# Shaping a nanobody against a Caldisphaera phosphoesterase

The target is a phosphoesterase from Caldisphaera, or possibly one domain of it. The site combines its N-terminal segment, the end of a helix with the following loop, and strands and a loop near the C-terminus.

Target sequence: MNLMILGVISDTHDNLINLNKIINEMKKYNVDMLIHLGDFVSPFTLKKIGEELNNIKIYAVYGNNDGDKLYLKKIANEYKIVLEEQPLILKIDEHKLFIFHGYNSSEETVEIAKSIAKSKIYSAVFFGHTHKPYLDFINGILILNPGDASGILNRPTFALIKYPSFSPKIIYME

Starting nanobody: QVQLVESGGGLVQVGGSLRLSCVVSGSISSFDIMGWYRQAPGKRREMVADIDDDGSTKYAGSVKGRFTISRDNAKKTSYLQMNNVKPEDTGVYYCRLVAGLVYWGQGTQVTVSS

A model of the two together, with the target as the first chain:
Amino acid sequence: MNLMILGVISDTHDNLINLNKIINEMKKYNVDMLIHLGDFVSPFTLKKIGEELNNIKIYAVYGNNDGDKLYLKKIANEYKIVLEEQPLILKIDEHKLFIFHGYNSSEETVEIAKSIAKSKIYSAVFFGHTHKPYLDFINGILILNPGDASGILNRPTFALIKYPSFSPKIIYME
Amino acid sequence: QVQLVESGGGLVQVGGSLRLSCVVSGSISSFDIMGWYRQAPGKRREMVADIDDDGSTKYAGSVKGRFTISRDNAKKTSYLQMNNVKPEDTGVYYCRLVAGLVYWGQGTQVTVSS
Repeated sequence: MNLMILGVISDTHDNLINLNKIINEMKKYNVDMLIHLGDFVSPFTLKKIGEELNNIKIYAVYGNNDGDKLYLKKIANEYKIVLEEQPLILKIDEHKLFIFHGYNSSEETVEIAKSIAKSKIYSAVFFGHTHKPYLDFINGILILNPGDASGILNRPTFALIKYPSFSPKIIYME
Repeated sequence: QVQLVESGGGLVQVGGSLRLSCVVSGSISSFDIMGWYRQAPGKRREMVADIDDDGSTKYAGSVKGRFTISRDNAKKTSYLQMNNVKPEDTGVYYCRLVAGLVYWGQGTQVTVSS
């Protein structure tokens, strides 16, 4: 089976120092693909991601704090980053990944993620917004929030996922 | 303290085979990647193969189909089977482990002769 390592980050909130540490950690694992779940917030943050990870596929959704959407889209196009309004359905081989940032409250966002996982249509459901790591399986379907990359509310975190097994790990940064 | 010790390097004829081993001592996490890198004289160290703890593998394009990485989790050992070797496979081969930190072995020389 062909190993891929997926990096999943969210809520970077322009903390470029913590972002750089996370990028360096992902490089240690030879990450093959990055998924950003939104709340960059500025185009400068997206530009840094595109520059540092120019050799891999990058998929992203907008978050609720991503106000400069037109400029973010311009930067995404420049670095061939797939950036879309939530939700994004990413297909890898026979697997579908449901990717969104979140809606309304943290509690509602988690309930939406669980409901989508219960549909059994998807191999994984990734969400952000809550700034809290979340890791669970429902009927063998991975539900994951990588947590807060910025570290504003909690320790900075991100996730690594081994593919095709969908084996996840939340990485807590110092 | 985690240490990596490579063995099995040496001289091999073009088209021949060689098997490298890397033994890991110390404690490692359950989310790890074992791998092999190589460095030819005057060139950058490059990835050859990675293997996760479930046995899924990734190969550099230059070795795909000729090299096979495997691991024995009970012995904490990875193996690189090198078949149909070419002159460009000459270099120092390094075992690599990523388990929170990045660990490297000392390297073992592989020389492919005609």

Residues are numbered sequentially along each chain, not by an antibody scheme. All structures and changes in binding here are computed, not measured. Each step mutates the parent sequence, the best design so far.

## 1. What does Val98→Ile do?

Val98, in the binder's CDR3, rests against target Lys28 and Tyr29. The mutation is predicted to be harmful. Isoleucine keeps only Tyr29, and although binder Ile33 gains contact with target Ile5, two hydrogen bonds to target Asn30 disappear. The extra bulk may nudge the binder out of register.

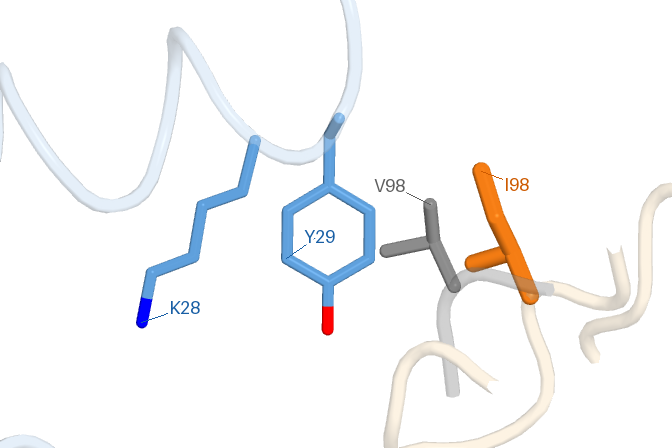
Val98→Ile beside target Lys28 and Tyr29, with the old side chain gray, the new one orange and target residues blue. Dashes in these pictures mark polar contacts in a single prediction; the discussion ignores those that don't recur across predictions.

## 2. What about Ala99→Val?

Neighboring Ala99 only grazes target Tyr29. Valine here is also predicted to be harmful. It makes the same faint contact, so the contacts do not explain the loss.

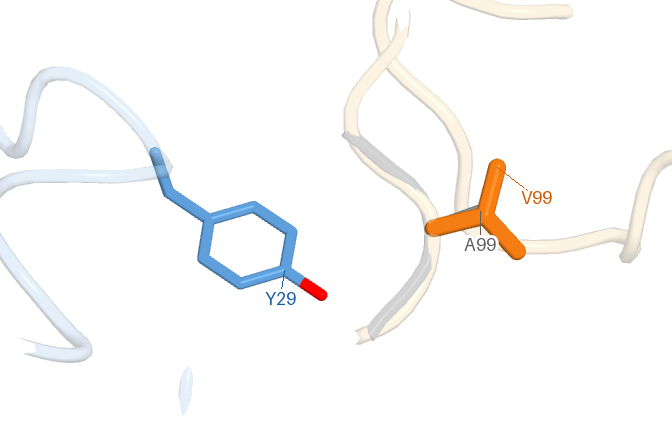
Ala99→Val near target Tyr29.

## 3. How does Arg96→Asn fare?

The binder's Arg96, in CDR3, hydrogen-bonds to the backbone of target Lys28. Asparagine is predicted to be very harmful, leaving no reliable binding arrangement. It can donate hydrogen bonds too, but is probably too short to reach.

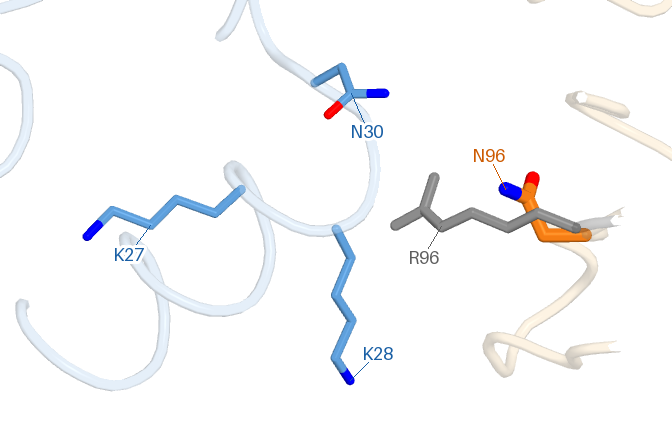
Arg96→Asn laid onto the parent's pose, with target Lys27, Lys28 and Asn30.

## 4. What happens with Lys58→Ile?

In CDR2, Lys58 forms a salt bridge with target Asp32 and a hydrogen bond to the backbone of target Asn30. The change is predicted to be severely harmful, and the binder's placement becomes uncertain. Isoleucine's hydrocarbon side chain can supply neither interaction, which likely explains the result.

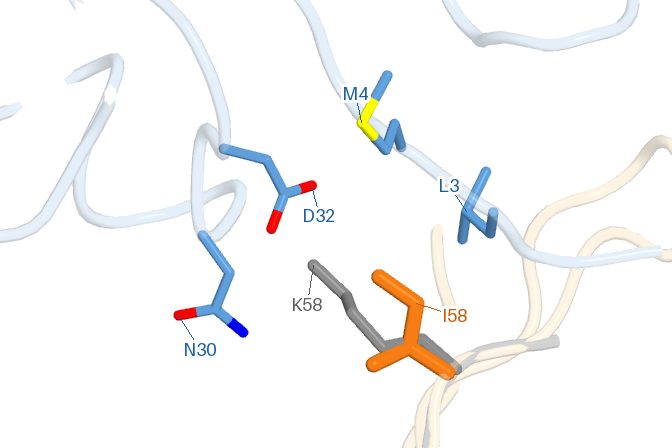
Lys58→Ile laid onto the parent's pose, with target Leu3, Asn30 and Asp32.

## 5. How do Ser29→Asn and Ile33→Tyr combine?

Both lie in the binder's CDR1. Ser29 has no consistent contact, while Ile33 brushes target Leu3, Ile5, Tyr29 and Lys162. Together the mutations are predicted to be very harmful, with no dependable model of the complex. Tyrosine may crowd this enclosed spot, though its effect is not isolated.

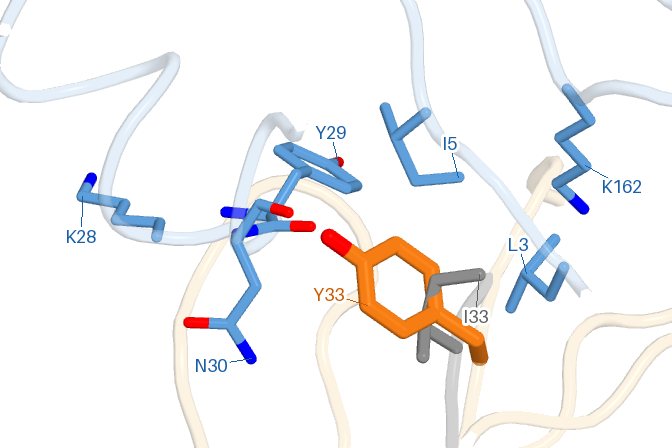
Ile33→Tyr laid onto the parent's pose, among target Leu3, Ile5, Tyr29 and Lys162.

## 6. What comes of Lys58→Arg with Gly100→Pro?

Binder Lys58 bonds to target Asp32 and Asn30, and CDR3's Gly100 hydrogen-bonds through its backbone to target Tyr29. This pair is predicted to be helpful and becomes the parent sequence.

Arginine preserves both of lysine's bonds and also lies against target Leu3. Proline keeps the Tyr29 bond while reaching target Lys169 and Ile171, and its ring may stiffen the loop. Elsewhere, binder Asp52 gains a salt bridge to target Lys162, while Val98 slips off target Lys28. Either mutation could account for the gain.

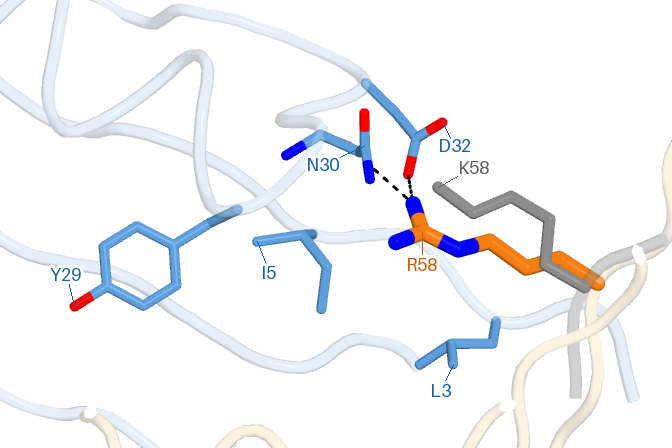
Lys58→Arg with target Leu3, Asn30 and Asp32.

## 7. What about Ile33→Tyr with Ile51→Gly?

Binder Ile33 now sits against target Ile5 and Lys162, while Ile51 in CDR2 hardly reaches target Leu3. The combination is predicted to be strongly harmful, and no convincing complex emerges. Tyrosine is again a suspect, but glycine could also weaken the nanobody's own packing.

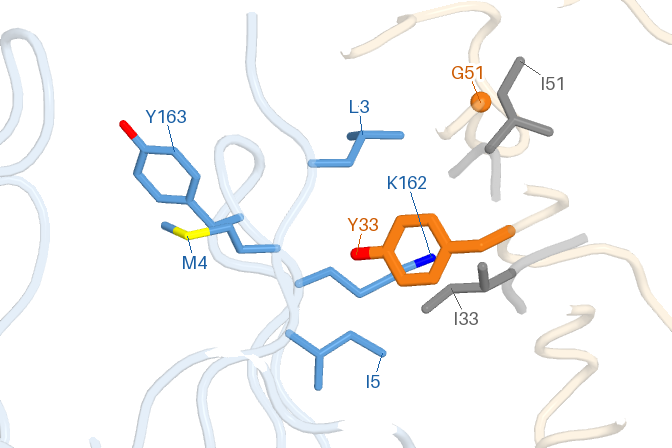
Ile33→Tyr and Ile51→Gly near target Leu3, Ile5 and Lys162.

## 8. What does Val102→Ile change?

Val102, in CDR3, only skims target Lys28 and Tyr29 in the current parent. Isoleucine is predicted to be helpful and is carried forward. It nestles against both residues, so one extra carbon probably closes a small gap beside the tyrosine ring and lysine's hydrocarbon stem.

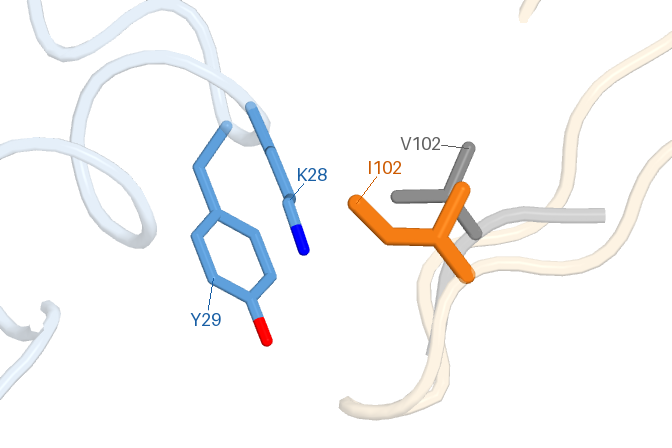
Val102→Ile beside target Lys28 and Tyr29.

## 9. How do Ser56→Arg and Arg58→Lys fare?

In CDR2, Ser56 touches target Met1 and Leu3. Arg58 contacts target Leu3, the backbone of Tyr29 and Asn30, and Asp32. Changing both is predicted to be harmful.

Arg56 trades Met1 for target Pro164, while Lys58 gives up Leu3 and the Tyr29 bond. Binder Asp52 also loses its salt bridge. Poorer packing at 58 or a charge on the greasy patch at 56 could be responsible.

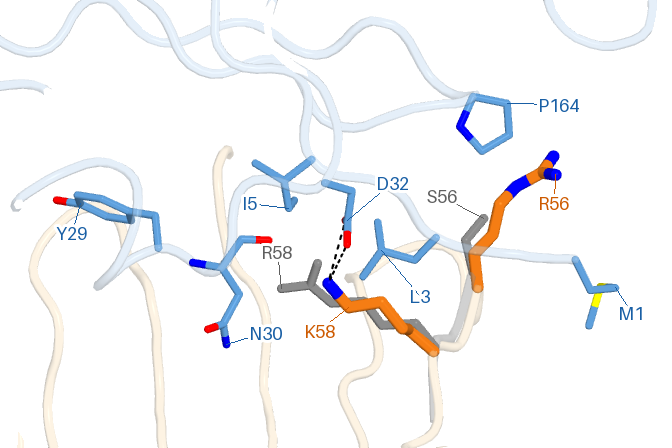
Ser56→Arg and Arg58→Lys with target Met1, Leu3, Asn30, Asp32 and Pro164.

## 10. What happens with Phe31→Leu and Val98→Phe?

Phe31, in the binder's CDR1, lies against target Lys162, Pro168 and Lys169, and Val98 against target Tyr29. The predicted effect is very harmful.

Leu31 makes no lasting contact, and Phe98 still reaches only Tyr29. The backbone hydrogen bonds from binder Asp32 to target Lys162 and from Pro100 to target Tyr29 vanish. Losing the broad ring at 31 and adding bulk at 98 may both contribute.

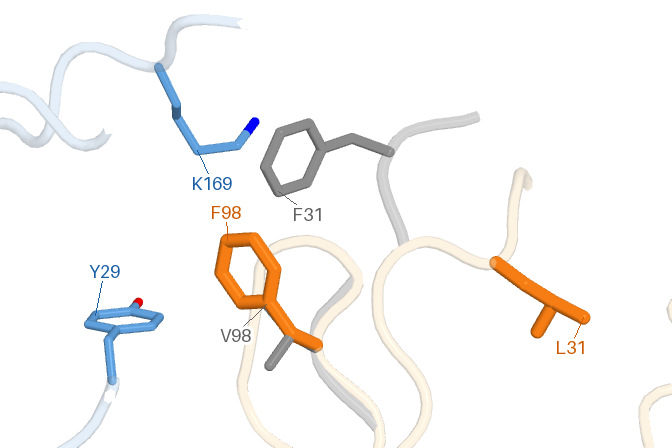
Phe31→Leu and Val98→Phe with target Tyr29 and Lys169, the parent laid onto the new pose.

## 11. What do Asp50→Pro and Asp54→Arg do together?

These CDR2 aspartates make only glancing contacts, Asp50 with target Leu3 and Asp54 with target Pro164 and Ser165. Replacing them this way is predicted to be very harmful.

Pro50 meets Leu3 and Arg54 meets Ser165, but binder Asp52 lets go of target Lys162, and Ser56 of target Met1. Proline may distort the strand leading into the loop, or arginine may be unwelcome near Lys162.

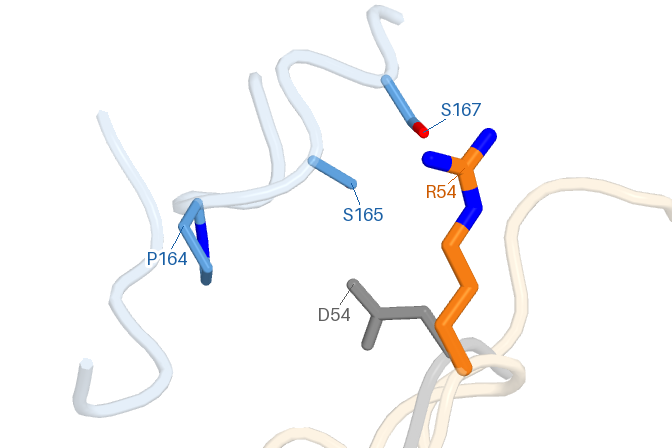
Asp54→Arg near target Pro164, Ser165 and Ser167.

## 12. What about Asp54→Ser with Ser56→Phe?

Binder Asp54 lightly touches target Pro164 and Ser165, and Ser56 contacts target Met1 and Leu3. The pair is predicted to be helpful, giving a new parent sequence.

Ser54 makes no regular contact, but Phe56 spans Met1, Leu3 and Pro164, a nonpolar patch well suited to a ring. That probably drives the gain, though neither mutation is tested alone. Binder Thr57 loses its backbone bond to Met1 and Asp52 its salt bridge, so that bridge appears dispensable.

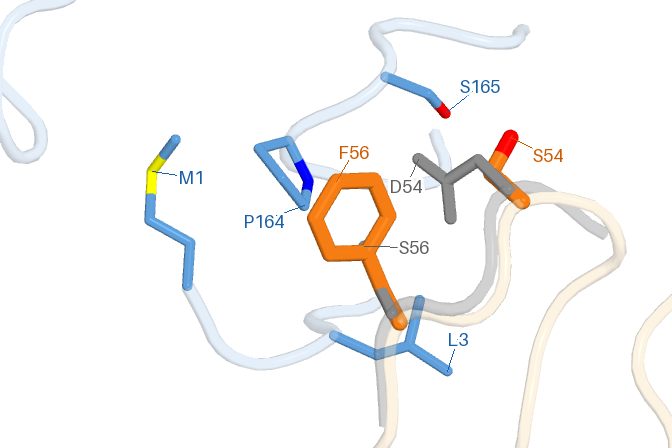
Asp54→Ser and Ser56→Phe with target Met1, Leu3, Pro164 and Ser165.

## 13. How do Ser30→Asn and Phe56→Arg combine?

CDR1's Ser30 grazes target Lys162, while Phe56 covers target Met1, Leu3 and Pro164. These mutations are predicted to be severely harmful, leaving the binding mode unresolved. Putting a charge in place of the ring is the likelier cause, although Asn30 in the binder may contribute.

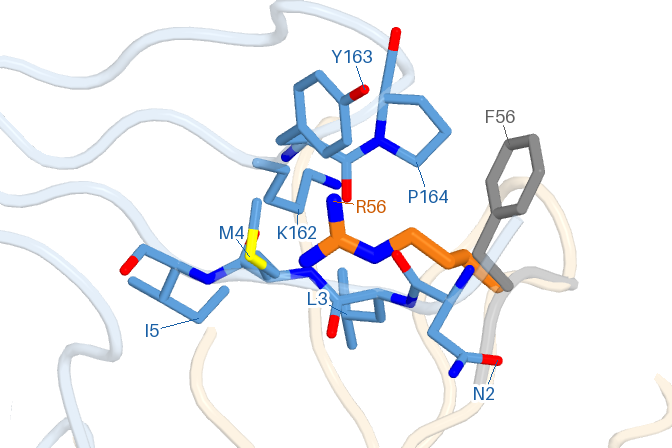
Phe56→Arg laid onto the parent's pose, near target Leu3, Lys162 and Pro164.

## 14. What comes of Thr57→Leu with Ile102→Ser?

Binder Thr57 pairs backbone to backbone with target Leu3, and Ile102 leans on target Lys28 and Tyr29. This combination is predicted to be very harmful, with no trustworthy placement. Small, polar serine probably forfeits the packing that helped in step 8. Leucine could keep a backbone bond in principle, so its role is unclear.

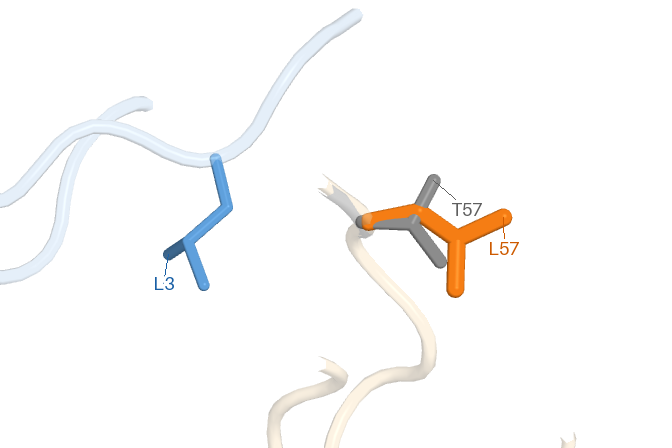
Thr57→Leu beside target Leu3.

## 15. What does Arg96→Ala do?

Binder Arg96 still hydrogen-bonds to the backbone of target Lys28. Like asparagine, alanine is predicted to be very harmful and yields no credible complex. The two results suggest that this position needs arginine's reach, and perhaps its charge, which suits the exposed carbonyls at the end of a helix.

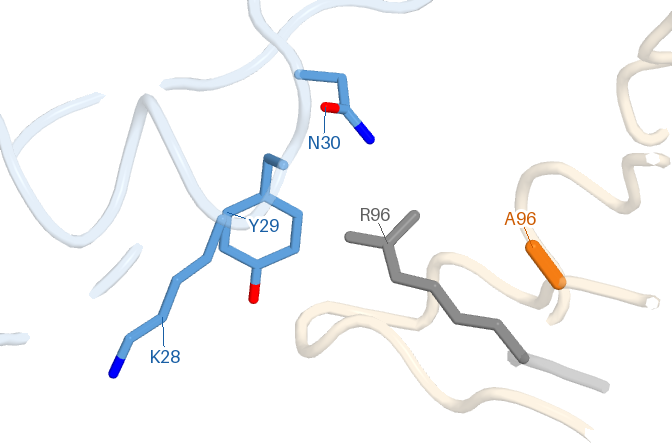
Arg96→Ala with target Lys28, Tyr29 and Asn30.

## 16. How does Leu101→Arg fare?

Leu101, in CDR3, has no persistent contact with the target. Arginine is predicted to be harmless, with essentially no change, and the parent stays. It finds no partner either, suggesting that this side chain points away from the interface.

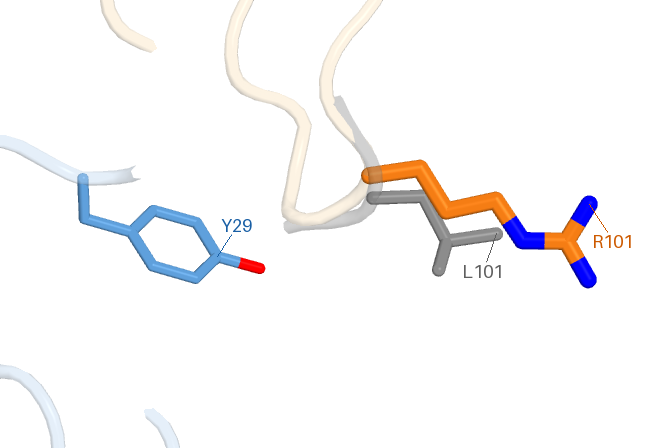
Leu101→Arg with target Tyr29.

## What does this target want from a binder?

The best design comes from step 12 and carries Asp54→Ser, Ser56→Phe, Lys58→Arg, Gly100→Pro and Val102→Ile. It is predicted to bind far better than the start, with a confidently modelled interface.

Final nanobody: QVQLVESGGGLVQVGGSLRLSCVVSGSISSFDIMGWYRQAPGKRREMVADIDDSGFTRYAGSVKGRFTISRDNAKKTSYLQMNNVKPEDTGVYYCRLVAPLIYWGQGTQVTVSS

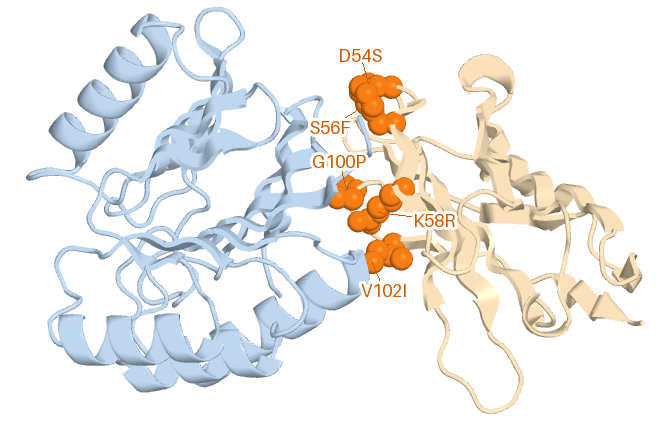
The final complex, with the target pale blue, the binder pale orange and side chains that differ from the start as orange spheres.

The predictions favor long, positively charged side chains at two binder positions: Arg96 for the backbone of target Lys28, and Arg58 for target Asp32 and the nearby backbone. Further polar links join binder Asp53 to target Lys162, Tyr37 to target Asn30, and the Thr57 backbone to target Leu3, though no step tests these individually.

Around them, the predictions favor well-fitted nonpolar groups. Binder Phe56 covers target Met1, Leu3 and Pro164, Phe31 rests on the Lys162 to Lys169 region, and Ile33 meets target Ile5. In CDR3, Val98, Pro100 and Ile102 gather around target Tyr29. Of these, only Ile102 is shown to help on its own.

They argue against shortening Arg96, putting a hydrocarbon at 58, or enlarging Val98 or Ala99. Tyrosine at 33 and arginine at 56 also look best avoided, although both appear only alongside other mutations.